The target was a leucine-rich repeat domain-containing protein from Streptomyces, possibly just one domain of it.

Target sequence: MLEYLVLDNTDVVDLQPLRELRCLTFLSAAGTDVLDIADVPESLEQLSLSQTKVSDIARVRSLTSLRRINLDYAPVRDLRPLSDVPTLKYVSLLQAQAGIPEDLELRGVEVNYRSWPAW

Starting binder sequence: MKPPPFKPEEFPANDFDELKEKVKEYKDKGYQVVVVSSPDDDGPIFKVYYLPPAEDIEELLKLIAKLFPSQ

All structures and changes in binding described here were computed, and none was confirmed by measurement.

Consider first V35I/V36Y, which was predicted to worsen binding. Both replacements lay in the binder's second strand. I35 kept the backbone pairing with target V6 and the contact with target W119, and Y36 met target L2 as the valine had. The extra bulk found no new partners, while binder S70 lost its hydrogen bonds to the target backbone at E20 and R22. The starting design remained the baseline.

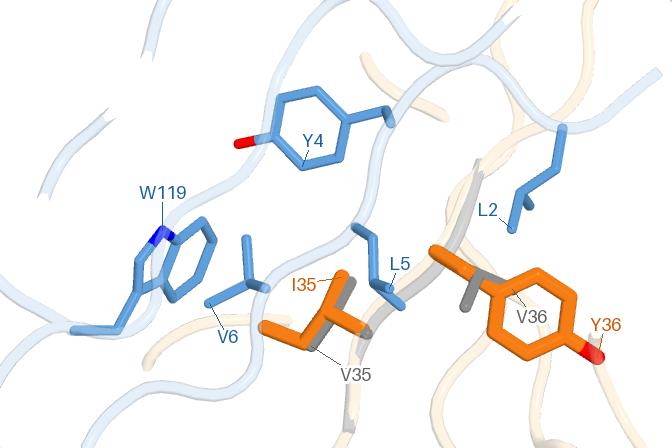
V35I/V36Y near target L2, V6 and W119, with old side chains gray, new ones orange and target residues blue. These views use one predicted model apiece and draw its polar contacts as dashes; the discussion ignores those that don't recur across predictions.

Next came P39E/L61M/S70P, and predicted affinity fell sharply. E39 put a negative charge beside target E3, a likely repulsion, and P70 had no hydroxyl to maintain the serine's bonds to the target backbone. M61, in the second helix, kept target L7, P17 and L18 and added V12, but the mutant as a whole was set aside.

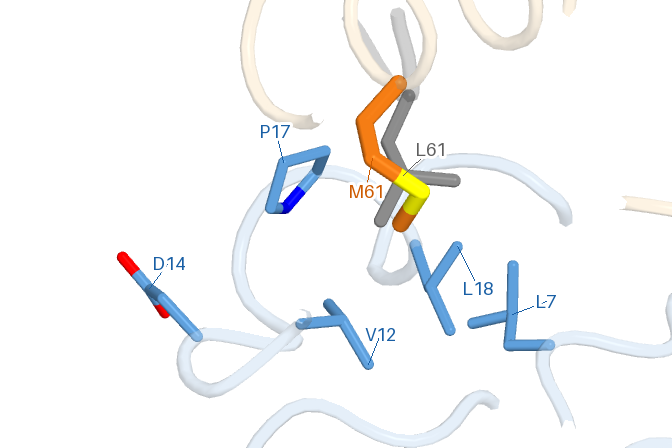
L61M among target L7, V12, P17 and L18.

For K27W/S38E, the computed call was that binding went up. In the first helix, K27 had hydrogen-bonded to the target backbone at D8 and W119. The tryptophan traded those bonds for a broad surface against D8, N9 and W119, and binder V23 also came against W119. On the strand, where S38 had only grazed the target, E38 reached M1 and L2 and bonded to the M1 backbone. Either replacement could have supplied the gain, and both entered the baseline.

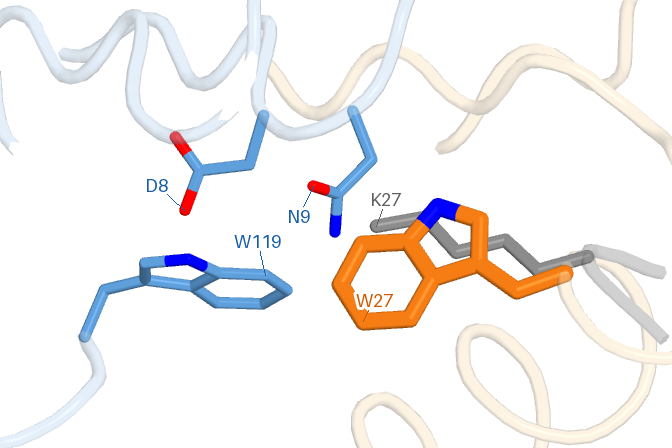
K27W beside target D8, N9 and W119.

The Q32E/V36Y/I57T mutant was predicted to be much less able to bind, and it could not be placed reliably on the target. Binder Q32 and I57 had both rested against target T10 and D11. A glutamate there would probably repel D11, threonine offered less nonpolar surface than isoleucine, and tyrosine again crowded position 36.

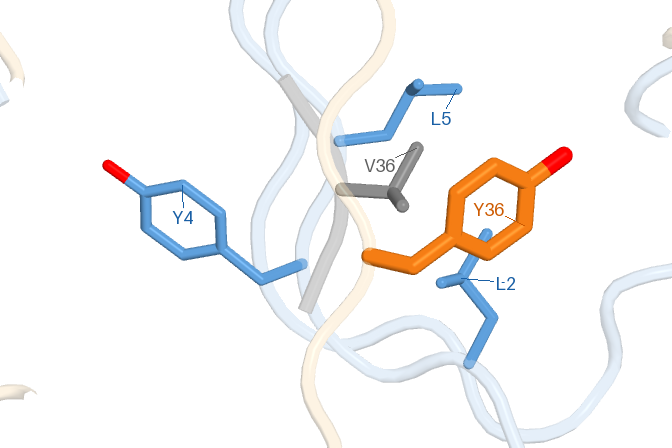
V36Y laid onto the baseline pose, near target L2, Y4 and L5.

One would expect W27R/V36T/I57L to bind far more weakly than the baseline. R27 recovered the hydrogen bonds of the original lysine but gave up the ring's packing against target D8 and N9, and binder V23 left target W119. T36 brought a hydroxyl up to the nonpolar target L2, while L57 kept target T10 and V12 but lost D11. Restoring polar bonds at 27 was evidently not enough to offset these changes.

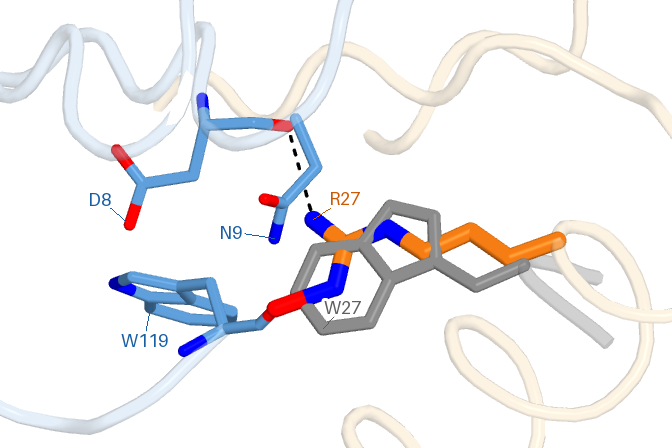
W27R beside target D8, N9 and W119.

Consider F16R/L19Q/S37K/F68Y, which tended to worsen modelled binding. R16 stayed against target W119 and bonded to its backbone, Q19 only brushed it, and Y68 preserved the contact with target L2. On the strand, K37 remained paired with target Y4 but no longer with E3, and binder E38 lost its hold on target M1 and L2. That end of the strand pairing seemed to have frayed.

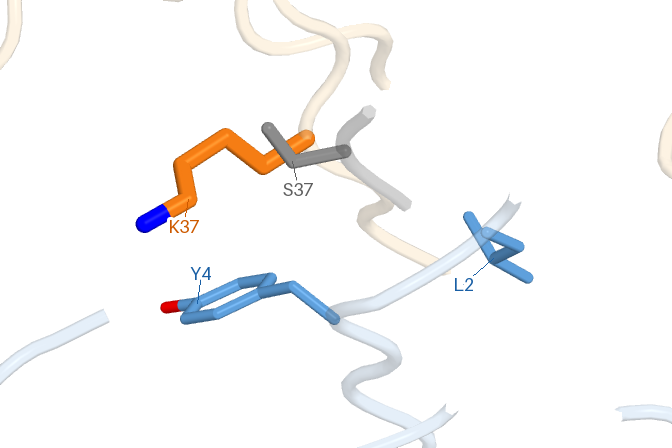
S37K near target L2 and Y4.

With V23I/V36F/E58M/K62Y, predicted affinity dropped. M58 removed a like charge from beside target D14 and lay against D14 and P17, which looked chemically sensible. I23, F36 and Y62 kept their predecessors' target partners, W119, L2 and P17 respectively. However, binder W27 and V35 both lost touch with W119, so the larger side chains may have disturbed the fit around it.

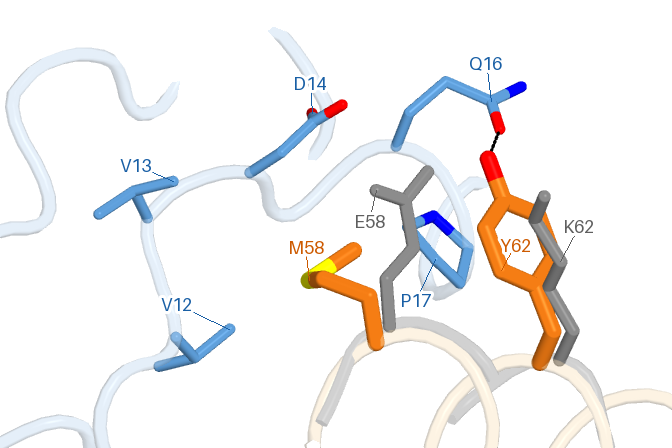
E58M/K62Y near target V12, D14 and P17.

The prediction for A13V/S37G/F46Y was that binding went down. Binder position 13, in a loop, made no lasting contact before or after. G37 kept the backbone pairing with target E3 and Y4 but lost the serine's packing against Y4, which Y46 still touched from the third strand. Binder E38 also let go of target M1. These modest changes did not single out a cause.

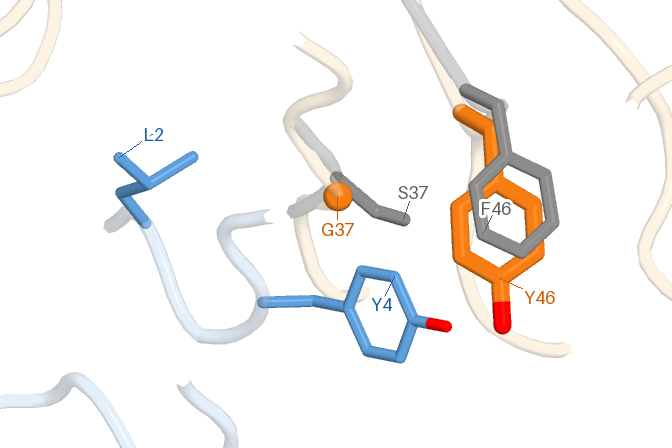
S37G/F46Y near target L2 and Y4.

The A13I/P39R/G43E mutant was modelled as less able to bind. R39 formed a salt bridge with target E3, which the proline had merely touched, while the loop residues I13 and E43 made no steady target contact. Binder W27 slipped off target W119. The contacts did not explain why, but a complementary charge pair clearly did not guarantee a better design.

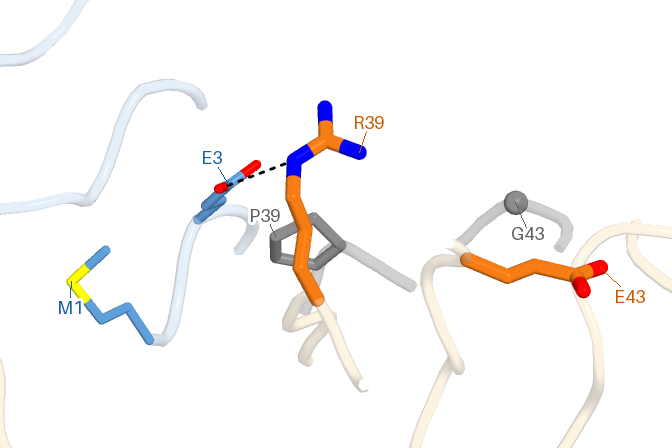
P39R/G43E near target M1 and E3.

One would expect much weaker binding from W27A/E38Y/I64M, for which no dependable complex emerged. Alanine removed the ring that had covered target D8, N9 and W119, and tyrosine replaced the glutamate bonded to target M1. I64, in the second helix, had only skimmed target L2. Losing the ring was a plausible cause, though it was not tested alone.

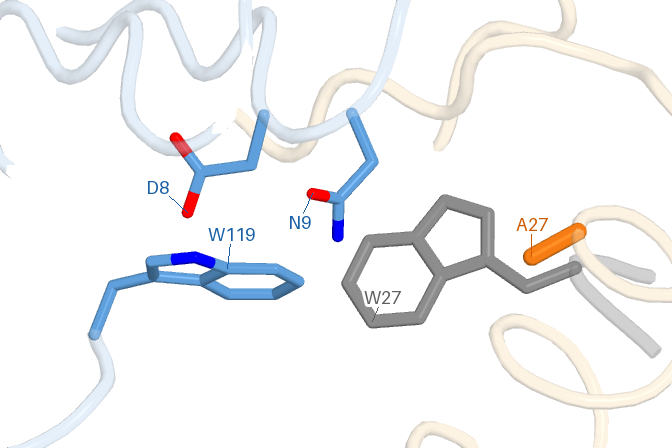
W27A laid onto the baseline pose, beside target D8, N9 and W119.

Consider V34D/L61V/S70G, which worsened predicted binding greatly and left the binder's position uncertain. Binder V34 and L61 had both leaned on target L7, one from the strand and one from the helix. Aspartate would put a charge in that nonpolar patch, and valine would reach less far into it. Glycine also removed the hydroxyl that had bonded to the target backbone at E20 and R22.

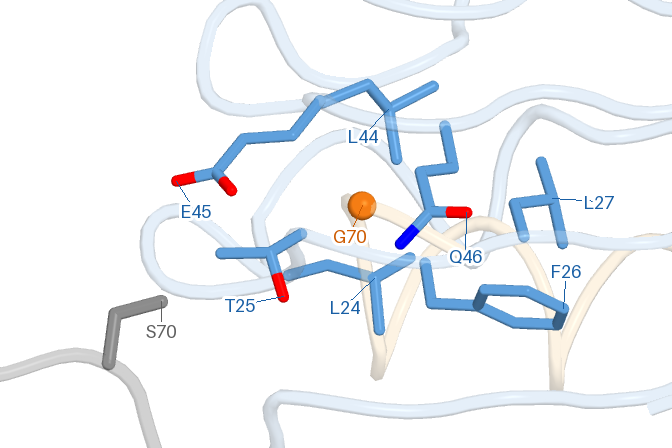
S70G laid onto the baseline pose, with target residues including L24, F26 and E45.

For L19I/F46R/E58D/I64T, computed affinity fell steeply, again without a trustworthy placement. R46 put a charge where the phenylalanine had met target Y4, and D58 kept the negative charge near target D14 on a shorter side chain. Binder L19 and I64 had made only glancing target contacts, so any harm there may have come through the binder's own packing.

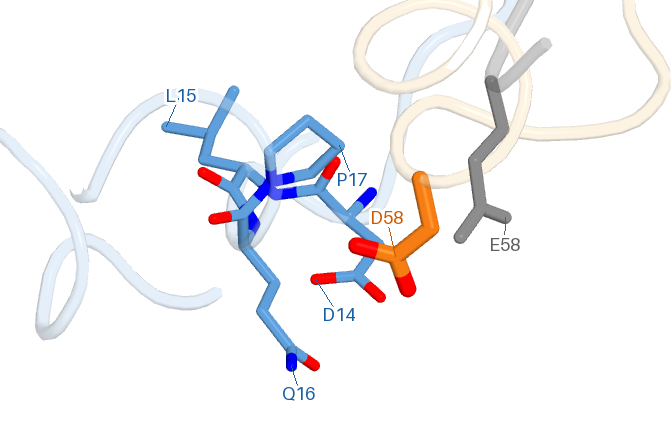
E58D laid onto the baseline pose, near target D14, L15 and P17.

The call for S37G/I57A/F68Y/P69K was that predicted binding rose. A57 gave up the isoleucine's packing against target D11 and V12, but kept T10 and made a backbone hydrogen bond to D11. Its neighbour E58 gained target V12 and a bond to the V13 backbone, as though the smaller residue let the helix settle closer, although binder D56 now approached the like-charged D11. G37 maintained the strand pairing, Y68 stayed on target L2, and K69 brushed target E20 and L21. Binder E38 lost target M1, and V35 lost W119. S37G and F68Y had each appeared in weaker mutants, so I57A, P69K or the combination was the likelier source of the gain. All four joined the baseline.

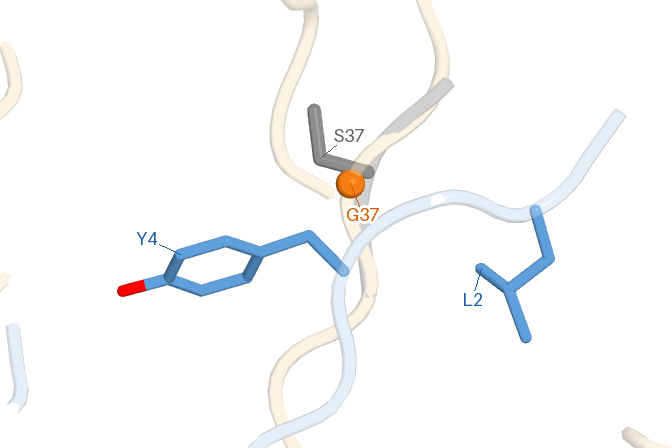
S37G near target L2 and Y4.

The P39Y/E58D/I64K mutant was predicted to be far less able to bind, and its docking was unresolved. Y39 offered no complementary charge to target E3. The shorter D58 may have been unable to reach the target backbone at V13 and D14 as the glutamate had, and K64 put a charge at a nonpolar position near target L2.

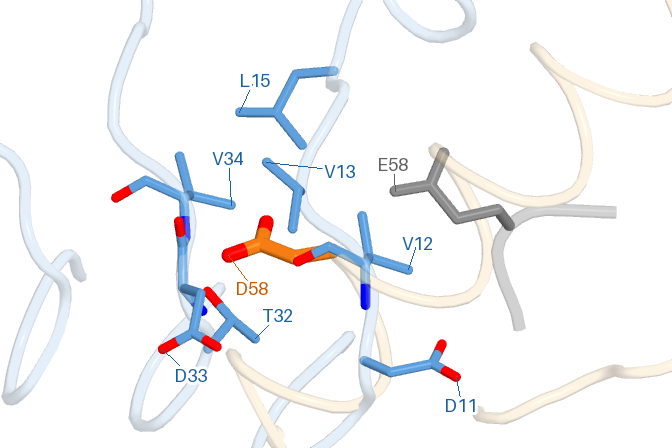
E58D laid onto the baseline pose, near target D11, V12 and V13.

One would expect W27Q/D56L/L61K to bind far more weakly, and in the model the binder shifted on the target. L56 exchanged a like-charge encounter for packing against target T10, D11 and V12. But K61 barely reached target P17, whereas the leucine had nestled among L7, V12, P17 and L18, and Q27 managed only a bond to the target's D8 backbone. Binder A57 lost its contacts too. Two hydrophobic anchors had probably gone at once.

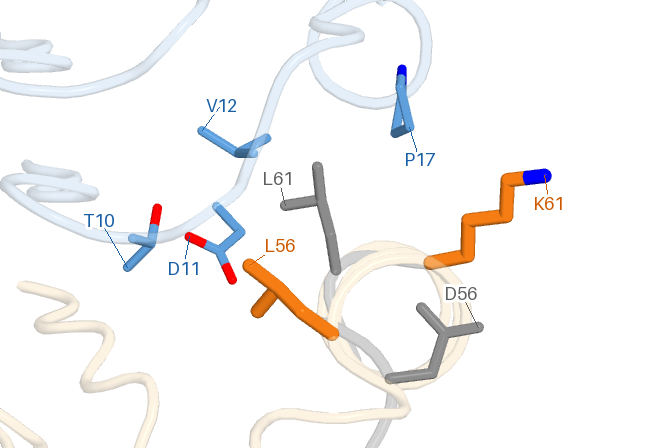
L61K and D56L near target T10, D11, V12 and P17, with the old binder laid onto the new pose.

Consider K20Y/V34E/D56N, which greatly worsened predicted binding and yielded no credible arrangement. Y20 replaced a lysine lying against target W119, and N56 neutralized the charge near target D11. E34, like the aspartate before it, would set a carboxylate against target L7, and the similar result suggested that this site needed to stay nonpolar.

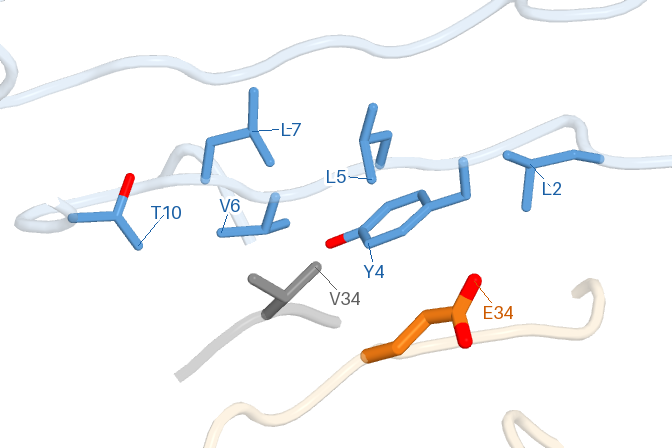
V34E laid onto the baseline pose, near target L5, V6 and L7.

With F16M/V35S/G37M/F46V, modelled affinity fell a long way. S35 kept its backbone pairing with target V6 but lost the side-chain packing. M37 touched target Y4 yet no longer paired with E3, and V46 was apparently too short to reach Y4. M16 still met target W119, but binder L19, V23 and W27 all came away from it. The baseline stood.

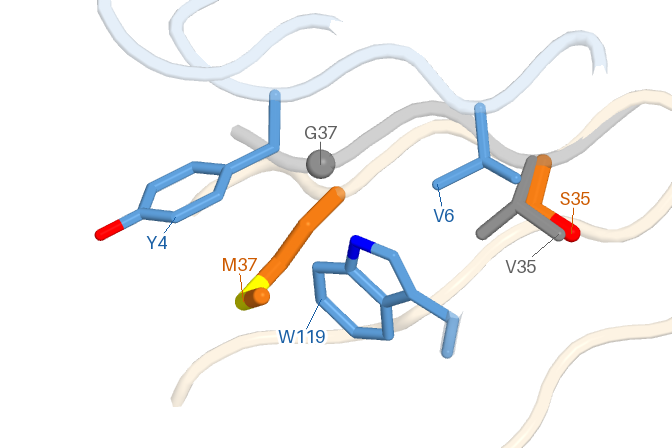
G37M/V35S near target Y4, V6 and W119.

For P39R/P44M/P52L, the computed verdict was that binding went up. R39 again formed a salt bridge with target E3, and this time also paired its backbone with target M1, extending the strand pairing. M44, in the third strand, rested against E3 where the proline had made no lasting contact. L52 stayed clear of the target, and binder L61 lost target V12. Since P39R had earlier been part of a weaker mutant, its value probably depended on its surroundings. All three were carried forward.

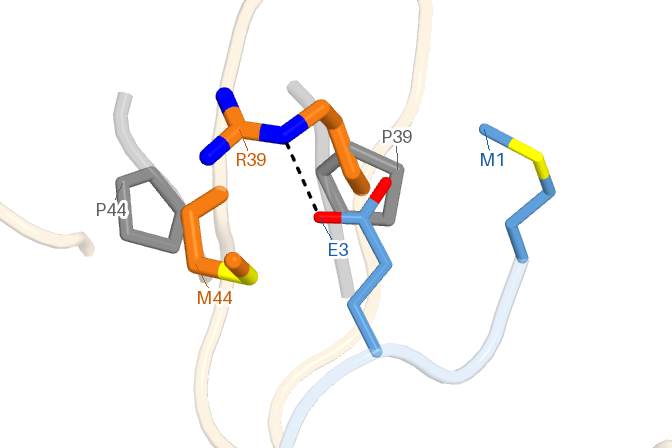
P39R/P44M near target M1 and E3.

The V36T/P53T mutant was predicted to be much less able to bind, with no reliable complex. Threonine is about the size of valine, but would bring a hydroxyl against target L2. P53 had no steady target contact, though replacing it could have loosened a binder loop. Both mutants containing V36T fared very poorly, making it the stronger suspect.

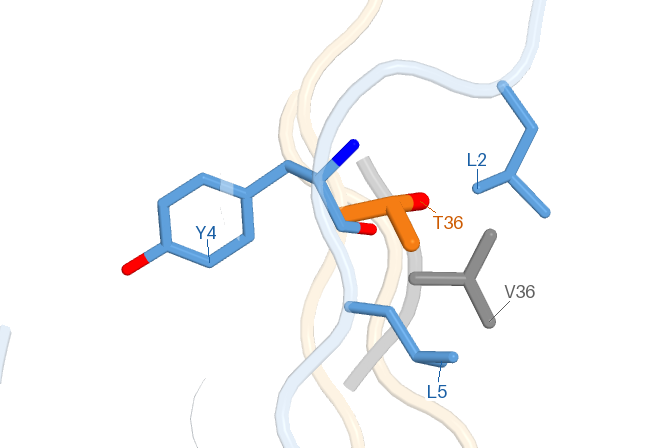
V36T laid onto the baseline pose, near target L2, Y4 and L5.

The best design therefore combined K27W/S38E, S37G/I57A/F68Y/P69K and P39R/P44M/P52L. It was predicted to bind far better than the start, with a confidently modelled interface.

Final binder sequence: MKPPPFKPEEFPANDFDELKEKVKEYWDKGYQVVVVGERDDDGMIFKVYYLLPAEDAEELLKLIAKLYKSQ

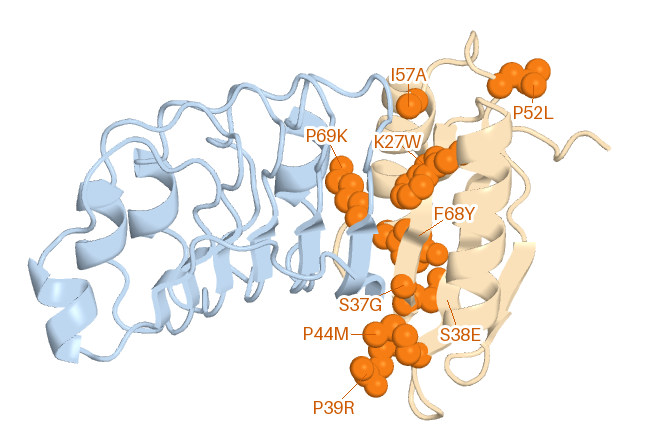
The whole final complex, with the target pale blue, the binder pale orange and side chains that differ from the start as orange spheres.

Although no replacement was tested alone, the predictions favored a binder strand paired with the target's first strand through positions 35, 37 and 39. They favored valines at 34, 35 and 36 against target L7, V6 and L2, a small residue at 37, and phenylalanine at 46 against target Y4. Target E3 suited arginine at 39 in company with methionine at 44.

On one flank, the models favored tryptophan at 27, joining binder F16, L19, K20 and V23 around target W119. On the other, they favored leucine at 61 against target L7, P17 and L18, alanine at 57 beside target T10 and D11, glutamate at 58 to reach the target backbone, and an aromatic ring at 68 against L2.

The predictions argued against acids at 32, 34 or 39, aromatic or polar residues at 36, long side chains at 37, and shortening E58. Every mutant that replaced W27, L61 or I64 also fared much worse. A new hydrogen bond or salt bridge was generally a poor bargain when the hydrophobic packing or strand pairing was lost along the way.